User: An arginine stands out at this site, on a target helix next to a loop. The target is the polymerase beta nucleotidyltransferase domain-containing protein from candidate division WOR-3 bacterium 4484_100, and the binder is a 90-residue minibinder.

Target sequence: MDLTNLFSRYPIIAVYLFGSYARGEQGPESDYDFGILLNPQVGPSEYADIKFSILKDLVRTLKAPVDAVIMNYQGVPLTLKFRIIRDGKIVYEKDGIIRSRFEKNILSLYLDRKYYYERHINEVIKNIAQGGLFD

Starting binder: MTEEELFRRLQEKAQEIPMEGEKEFARKHAEMIRKFKEEAKANGGPTEESIQKVLAEIKPMLLKIHFDKSDQYQVEGFALIDQYKAEQAQ

Predicted structure:
């Protein structure tokens, strides 16, 4: 399904399709799951209104339940953004440079978090190995 | 709520949510160590295989707990921020 005309009416940089529809595993009650990357100049105070408008248009067009996250929103879990970028399919793209910069930033944040905690995990492993488990 | 109350609530969550993760780790870590000790006692001592199994399970467990709690704080913290902003817009 081509949603380009719908998405082009909004300040959208890119849209990811993820979840069951992206994998072709949808059932009768499956939601469409979209990750929406807005133009960076859109302020956070506008996210909710824009999201609601997009969702209304998508439900009317797809005639199915739709869920969406605004990828720009800092309240969306970093882990979810990472999975959407890793596993999702790009179904709309207005600016590949802005999208690539966004993806690079999310990956960097994810890897920084992973690296930080892996160092702490290594300390735990060392303490267990040193702890003398057989008394 | 006031800006001061918002910051106070955010600080409370920043302390409480990681603390819940530390408690979850302590509980799950203790369970794995207890099982390891029981198996070692039954076998007359630990095997290298059993030691490596425990270490291999700890790494992904801790990483998952950390990411889950970081995600939780991100969600709950921004919900408070959004509530505050909505109140100021009235």
């Amino acid at each position: 399904m081509d949603l380009t005309n719908l998405f082009s009416r909004y300040p959208i940089i890119a849209v990811y399709l993820f979840g069951s529809y992206a994998r072709g595993e949808q059932g009768p009650e499956s939601d469409y799951d979209f990750g929406i990357l807005l133009n960076p100049q859109v302020g956070p105070s506008e996210y909710a209104d824009i999201k609601f408008s997009i969702l209304k248009d998508l439900v009317r067009t797809l005639k199915a339940p739709v869920d969406a996250v605004i990828m720009n929103y800092q309240g969306v879990p970093l882990t979810l953004k990472f999975r959407i970028i890793r596993d999702g399919k790009i179904v709309y793209e207005k600016d590949g440079i802005i999208r690539s910069r966004f993806e690079k930033n999310i990956l960097s944040l994810y890897l920084d978090r992973k690296y930080y905690y892996e160092r702490h995990i290594n300390e735990v492993i060392k303490n267990i190995a040193q702890g003398g488990l057989f008394d | 709520m006031t800006e001061e109350e918002l910051f106070r609530r955010l600080q409370e969550k920043a302390q409480e949510i990681p603390m819940e993760g530390e408690k979850e780790f302590a509980r799950k870590h203790a369970e794995m160590i207890r099982k390891f000790k029981e198996e070692a006692k039954a076998n007359g001592g630990p095997t290298e295989e059993s030691i490596q199994k425990v270490l291999a399970e700890i790494k992904p467990m801790l990483l998952k707990i950390h990411f889950d709690k970081s995600d939780q704080y991100q969600v709950e913290g921004f919900a408070l921020i959004d509530q505050y902003k909505a109140e100021q817009a009235q």

How do they meet?

Reply: That arginine, the target's R113, forms a salt bridge with binder D71. The binder's second helix lies along the target's helical surface from Y110 to I125 and reaches its Y73–P77 loop. All structures and binding outcomes here are predictions from modeled complexes, not measurements. Each candidate is compared with the reference, the best design so far, initially the starting binder.

User: What do L62V and S70E do to the binder?

Reply: The predicted effect is negative. In the reference's second helix, L62 touches the target's I121 and V124, and S70 meets its R113. Glutamate might seem to suit arginine, but this candidate cannot be placed reliably, and either edit could be responsible.

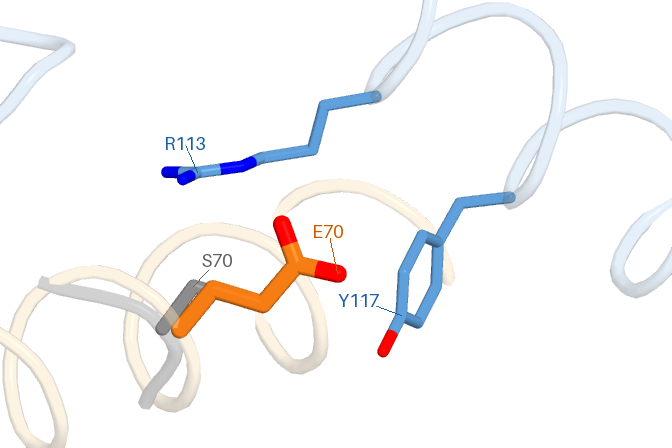
S70E near target R113 and Y117, overlaid on the earlier pose, with the old side chain gray, the new orange and target residues blue. The close-ups each come from a single predicted structure, whose polar contacts are dashed; only those that persist from model to model count as bonds in the text.

User: And L63N with F67Y?

Reply: They are expected to reduce affinity. Binder L63 rests against target K114 and I121, and F67 against Y110, R113 and K114. Both edits add polarity where greasy side chains sit, which may explain why the pose becomes uncertain.

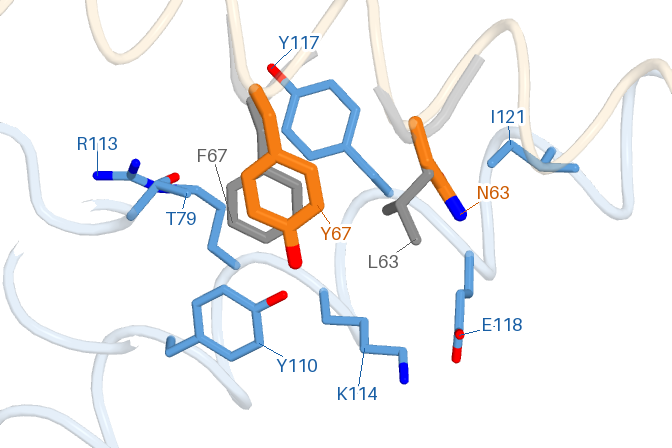
F67Y and L63N on the earlier pose, near target Y110, R113, K114 and I121.

User: What about L63S alone?

Reply: It is predicted to be deleterious, and no dependable pose emerges. Small, polar serine probably cannot replace leucine's cover over target I121 and the carbon chain of K114.

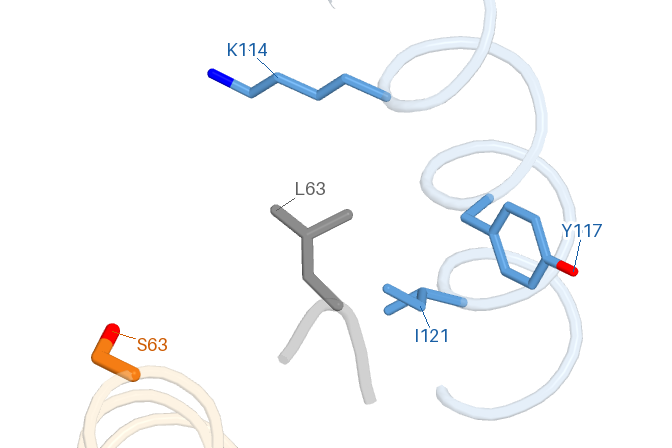
L63S on the earlier pose, beside target K114, Y117 and I121.

User: How do K37R and H66L fare?

Reply: This candidate is far superior by the score and becomes the reference. In the binder's first helix, K37 has no stable partner, whereas R37 touches target G131 and forms a salt bridge with D135. In the second, L66 keeps histidine's contact with target Y117 and adds I121, a good match for a nonpolar side chain. Binder I17, P18 and E22 also gain contacts, with target Y117, H120 and V124 respectively. Neither edit can be credited alone.

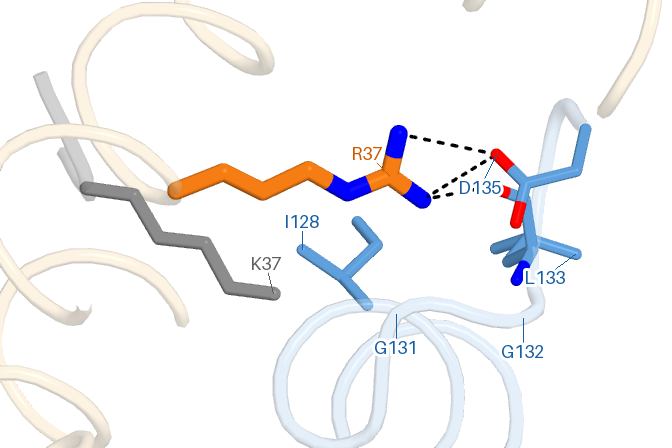
K37R near target G131, L133 and D135, with the old binder overlaid on the new pose.

User: What happens with F67M?

Reply: It is expected to help, and is carried forward. Methionine touches the same target residues as phenylalanine: Y110, R113, K114 and Y117. Its flexible chain may fit among them more comfortably, though the contacts alone do not explain the gain.

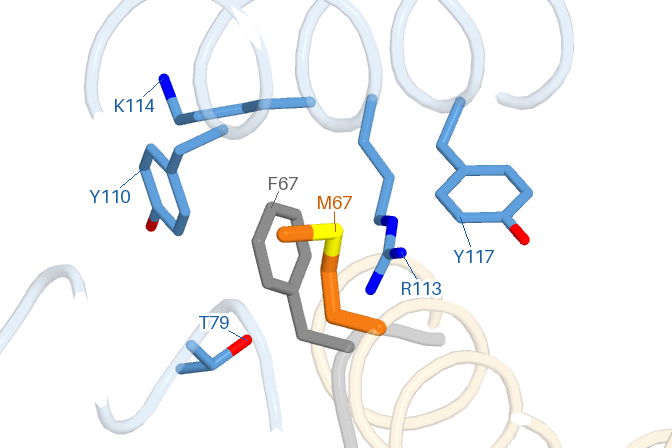
F67M among target T79, Y110, R113, K114 and Y117.

User: And P60A?

Reply: The predicted effect is strongly negative. Binder P60 makes no lasting contact with the target, yet with alanine the pose is uncertain. Contacts offer no explanation; perhaps proline shapes the second helix in a way that positions its neighbors.

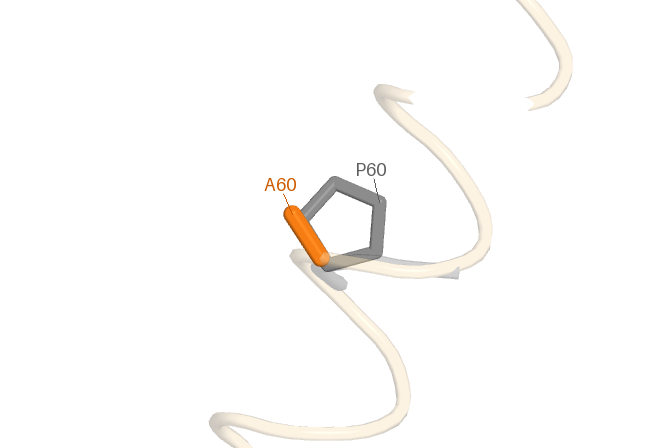
P60A, with no target residue close enough to be drawn.

User: What does F36I do?

Reply: It is predicted to be neutral, so the reference stays. In the binder's first helix, F36 touches target F134, while I36 touches I128, and binder M67 picks up target T79. Trading one hydrophobic contact for another may roughly balance out.

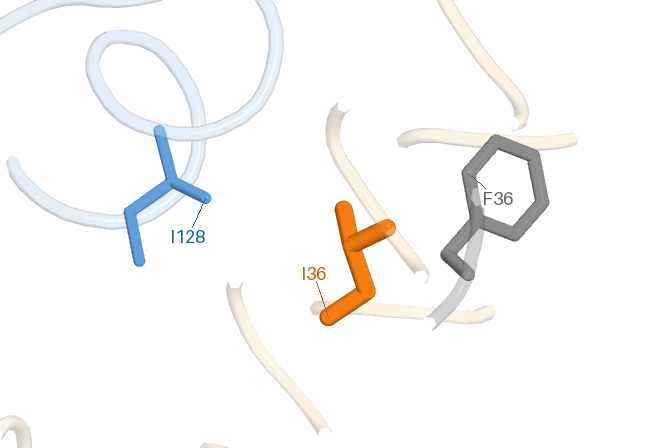
F36I beside target I128, with the old binder overlaid on the new pose.

User: How about L63V?

Reply: It is expected to hurt badly. Binder L63 now contacts target K114, E118 and I121, and valine yields no trustworthy pose. Since both valine and serine fall short, leucine's reach and shape probably matter along with its hydrophobicity.

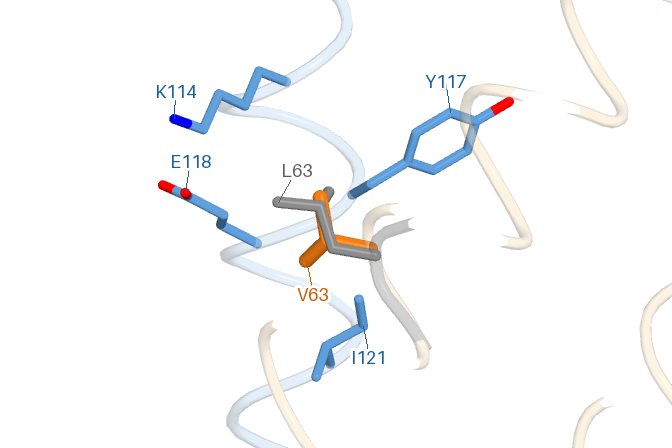
L63V facing target K114, Y117, E118 and I121.

User: What of F36M with Q74M?

Reply: The pair is far inferior by the score. Binder Q74 touches target P77 and hydrogen-bonds to the backbone of the target's Q74, V76 and L78. Methionine lacks the amide for those bonds and only grazes target R113. Meanwhile binder M36 loses the contact with target F134, and M67 gains T79. The lost hydrogen bonds are a plausible cause, but the edits are not separated.

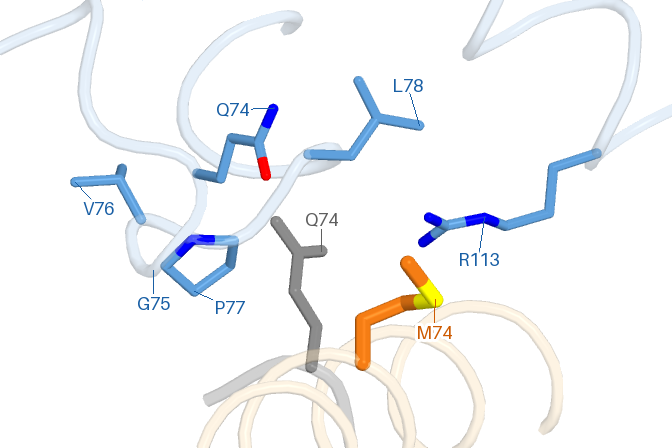
Q74M beside target Q74, G75, V76, P77, L78 and R113.

User: And H29F with F78V?

Reply: Together they are expected to enhance affinity, making this the reference. In the binder's first helix, F29 keeps histidine's contact with target I128 and adds L133, both suited to a nonpolar ring. Near the end of the second, V78 retains the target's Q74 and G75 and adds Y73, perhaps because a smaller side chain sits closer to the loop. Binder M67 also gains target T79. Either edit could supply the benefit.

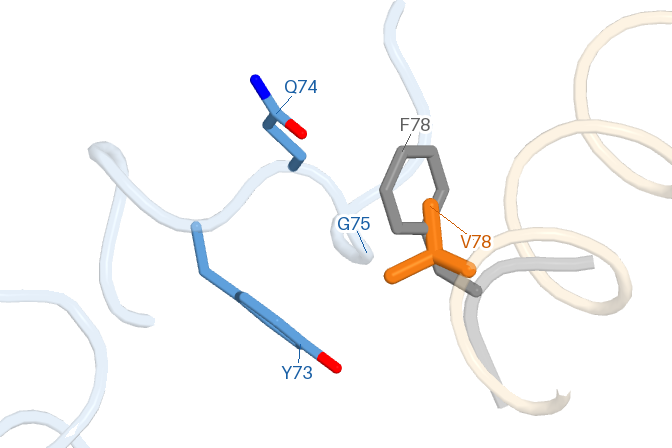
F78V against target Y73, Q74 and G75.

User: What comes of L55S and L63K?

Reply: They are predicted to be highly deleterious, leaving the pose unresolved. Binder L55 now lies against target A129 and F134, where serine offers little nonpolar surface. Lysine at binder position 63 could pair with target E118, but would also put charge beside K114 and I121. Both edits may contribute.

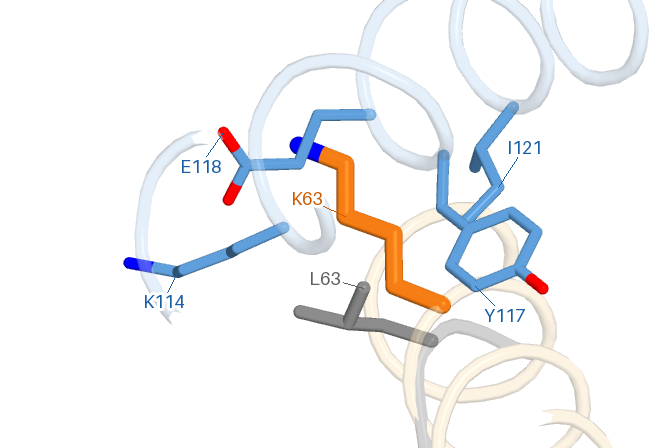
L63K on the earlier pose, near target K114, E118 and I121.

User: What about L62F?

Reply: It is expected to leave affinity about the same, and is not kept. Phenylalanine preserves leucine's contacts with target I121 and V124 and adds H120, while binder F25 gains V124. There seems to be room for a ring, but no clear reward.

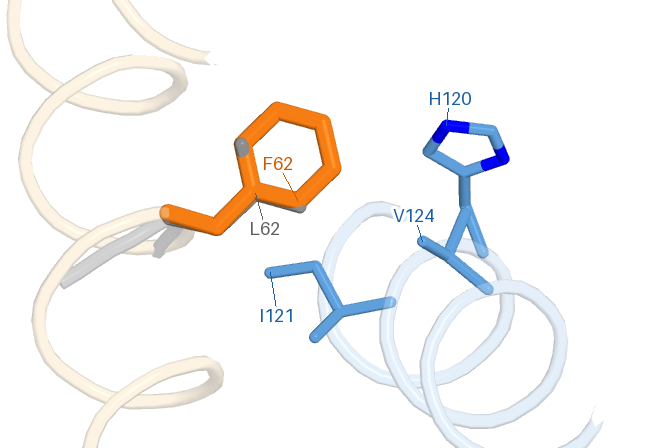
L62F beside target H120, I121 and V124.

User: And K59L with L66Y?

Reply: The predicted effect is neutral, so the reference stands. Binder L59 still touches target E118 and I121 but loses lysine's hydrogen bond to N122. Binder Y66 keeps target Y117 and I121 and adds a hydrogen bond to H120. The loss and gain may cancel, or both may matter little.

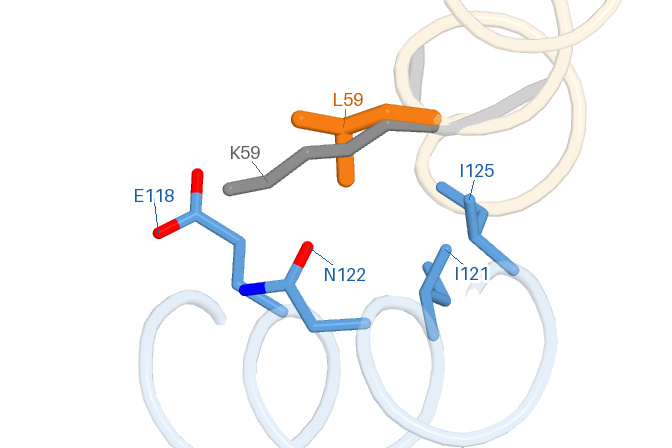
K59L near target E118, I121, N122 and I125.

User: How do M67P and D82T do?

Reply: They are expected to reduce affinity sharply, and the binder's placement becomes unreliable. In the reference, M67 nestles among target T79, Y110, R113, K114 and Y117, and D82 hydrogen-bonds to target Y73. Proline could distort the second helix here, and threonine might miss that bond.

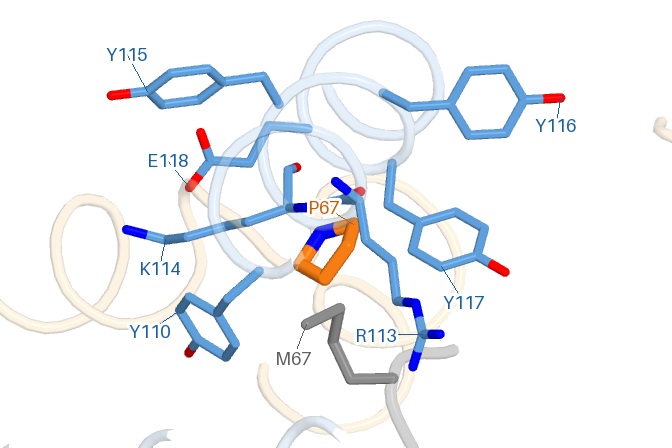
M67P on the earlier pose, near target Y110, R113, K114 and Y117.

User: What about L55A with D82W?

Reply: This candidate is much inferior by the score. Binder A55 touches target I125 instead of A129 and F134, and W82 trades the hydrogen bond to target Y73 for contact with P44. Binder F36, I51 and V54 all lose target F134, although I33, I51 and K59 gain other contacts. Leucine may hold the hydrophobic cluster around F134 together, but the tryptophan could also be at fault.

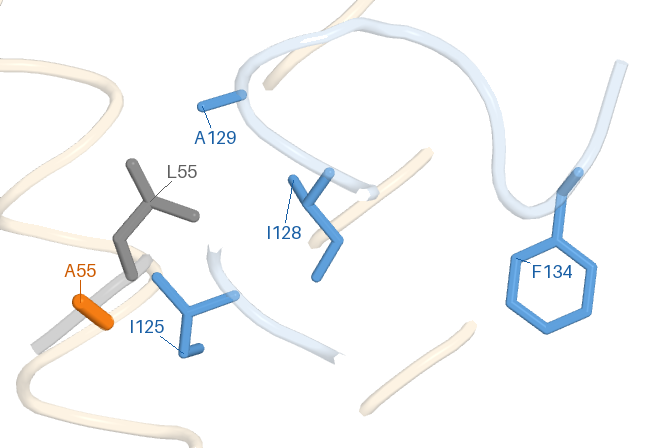
L55A near target I125, I128, A129 and F134.

User: And F29M with M67S?

Reply: The pair is expected to hurt considerably and gives no settled pose. Binder F29's ring against target I128 and L133 is replaced, and serine is probably too short to fill M67's place between target T79 and Y117. Their shares of the loss are unknown.

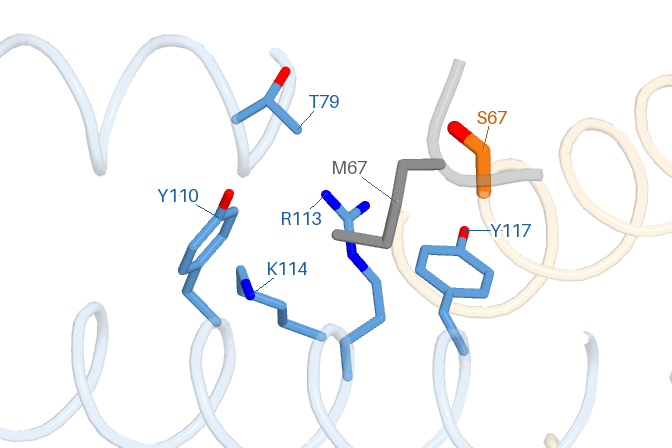
M67S among target T79, Y110, R113, K114 and Y117.

User: What do L66H and M67T do?

Reply: Their predicted effect is heavily negative, with the pose in doubt. Histidine returns where binder L66 covers target Y117 and I121, and short, polar threonine replaces M67 next door. Together they likely weaken the nonpolar cover around target Y117.

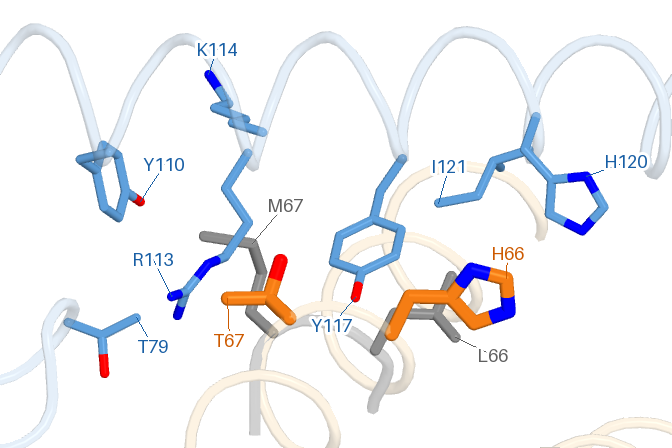
M67T and L66H on the earlier pose, near target R113, K114, Y117 and I121.

User: Which design is best overall?

Reply: The one carrying H29F, K37R, H66L, F67M and F78V. It is far superior to the start by the score, and its interface is predicted with confidence.

Final binder: MTEEELFRRLQEKAQEIPMEGEKEFARKFAEMIRKFREEAKANGGPTEESIQKVLAEIKPMLLKILMDKSDQYQVEGVALIDQYKAEQAQ

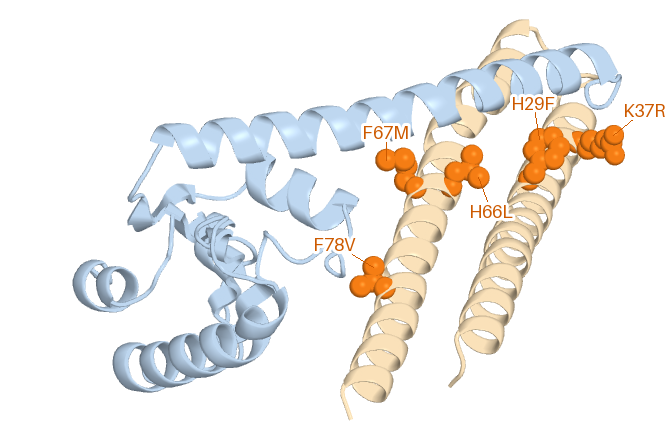
The whole final complex, with the target pale blue, the binder pale orange and side chains that differ from the start as orange spheres.

User: So what does this target want from a binder?

Reply: The predictions favor a hydrophobic stripe along the target's helical surface, with binder L62, L63, L66 and M67 covering Y110 to V124. Position 63 prefers leucine to every replacement tried, and 67 prefers methionine to phenylalanine. Position 62 tolerates phenylalanine, and 66 accepts tyrosine, at least alongside K59L.

At one end, they favor nonpolar side chains around target L133 and F134, supplied by binder F29, I33, F36, I51, V54 and L55, with R37 now hydrogen-bonding to the L133 backbone. At the other, the best design keeps polar anchors: binder D71 to target R113 and T79, binder Q74 to the loop backbone, and binder D82 to target Y73, with compact V78 alongside.

They disfavor shortening binder L63 and changing P60 to alanine. On the weaker evidence of paired edits, they also argue against small or polar residues at binder positions 55 and 67, and against giving up the hydrogen bonds of binder Q74 and D82.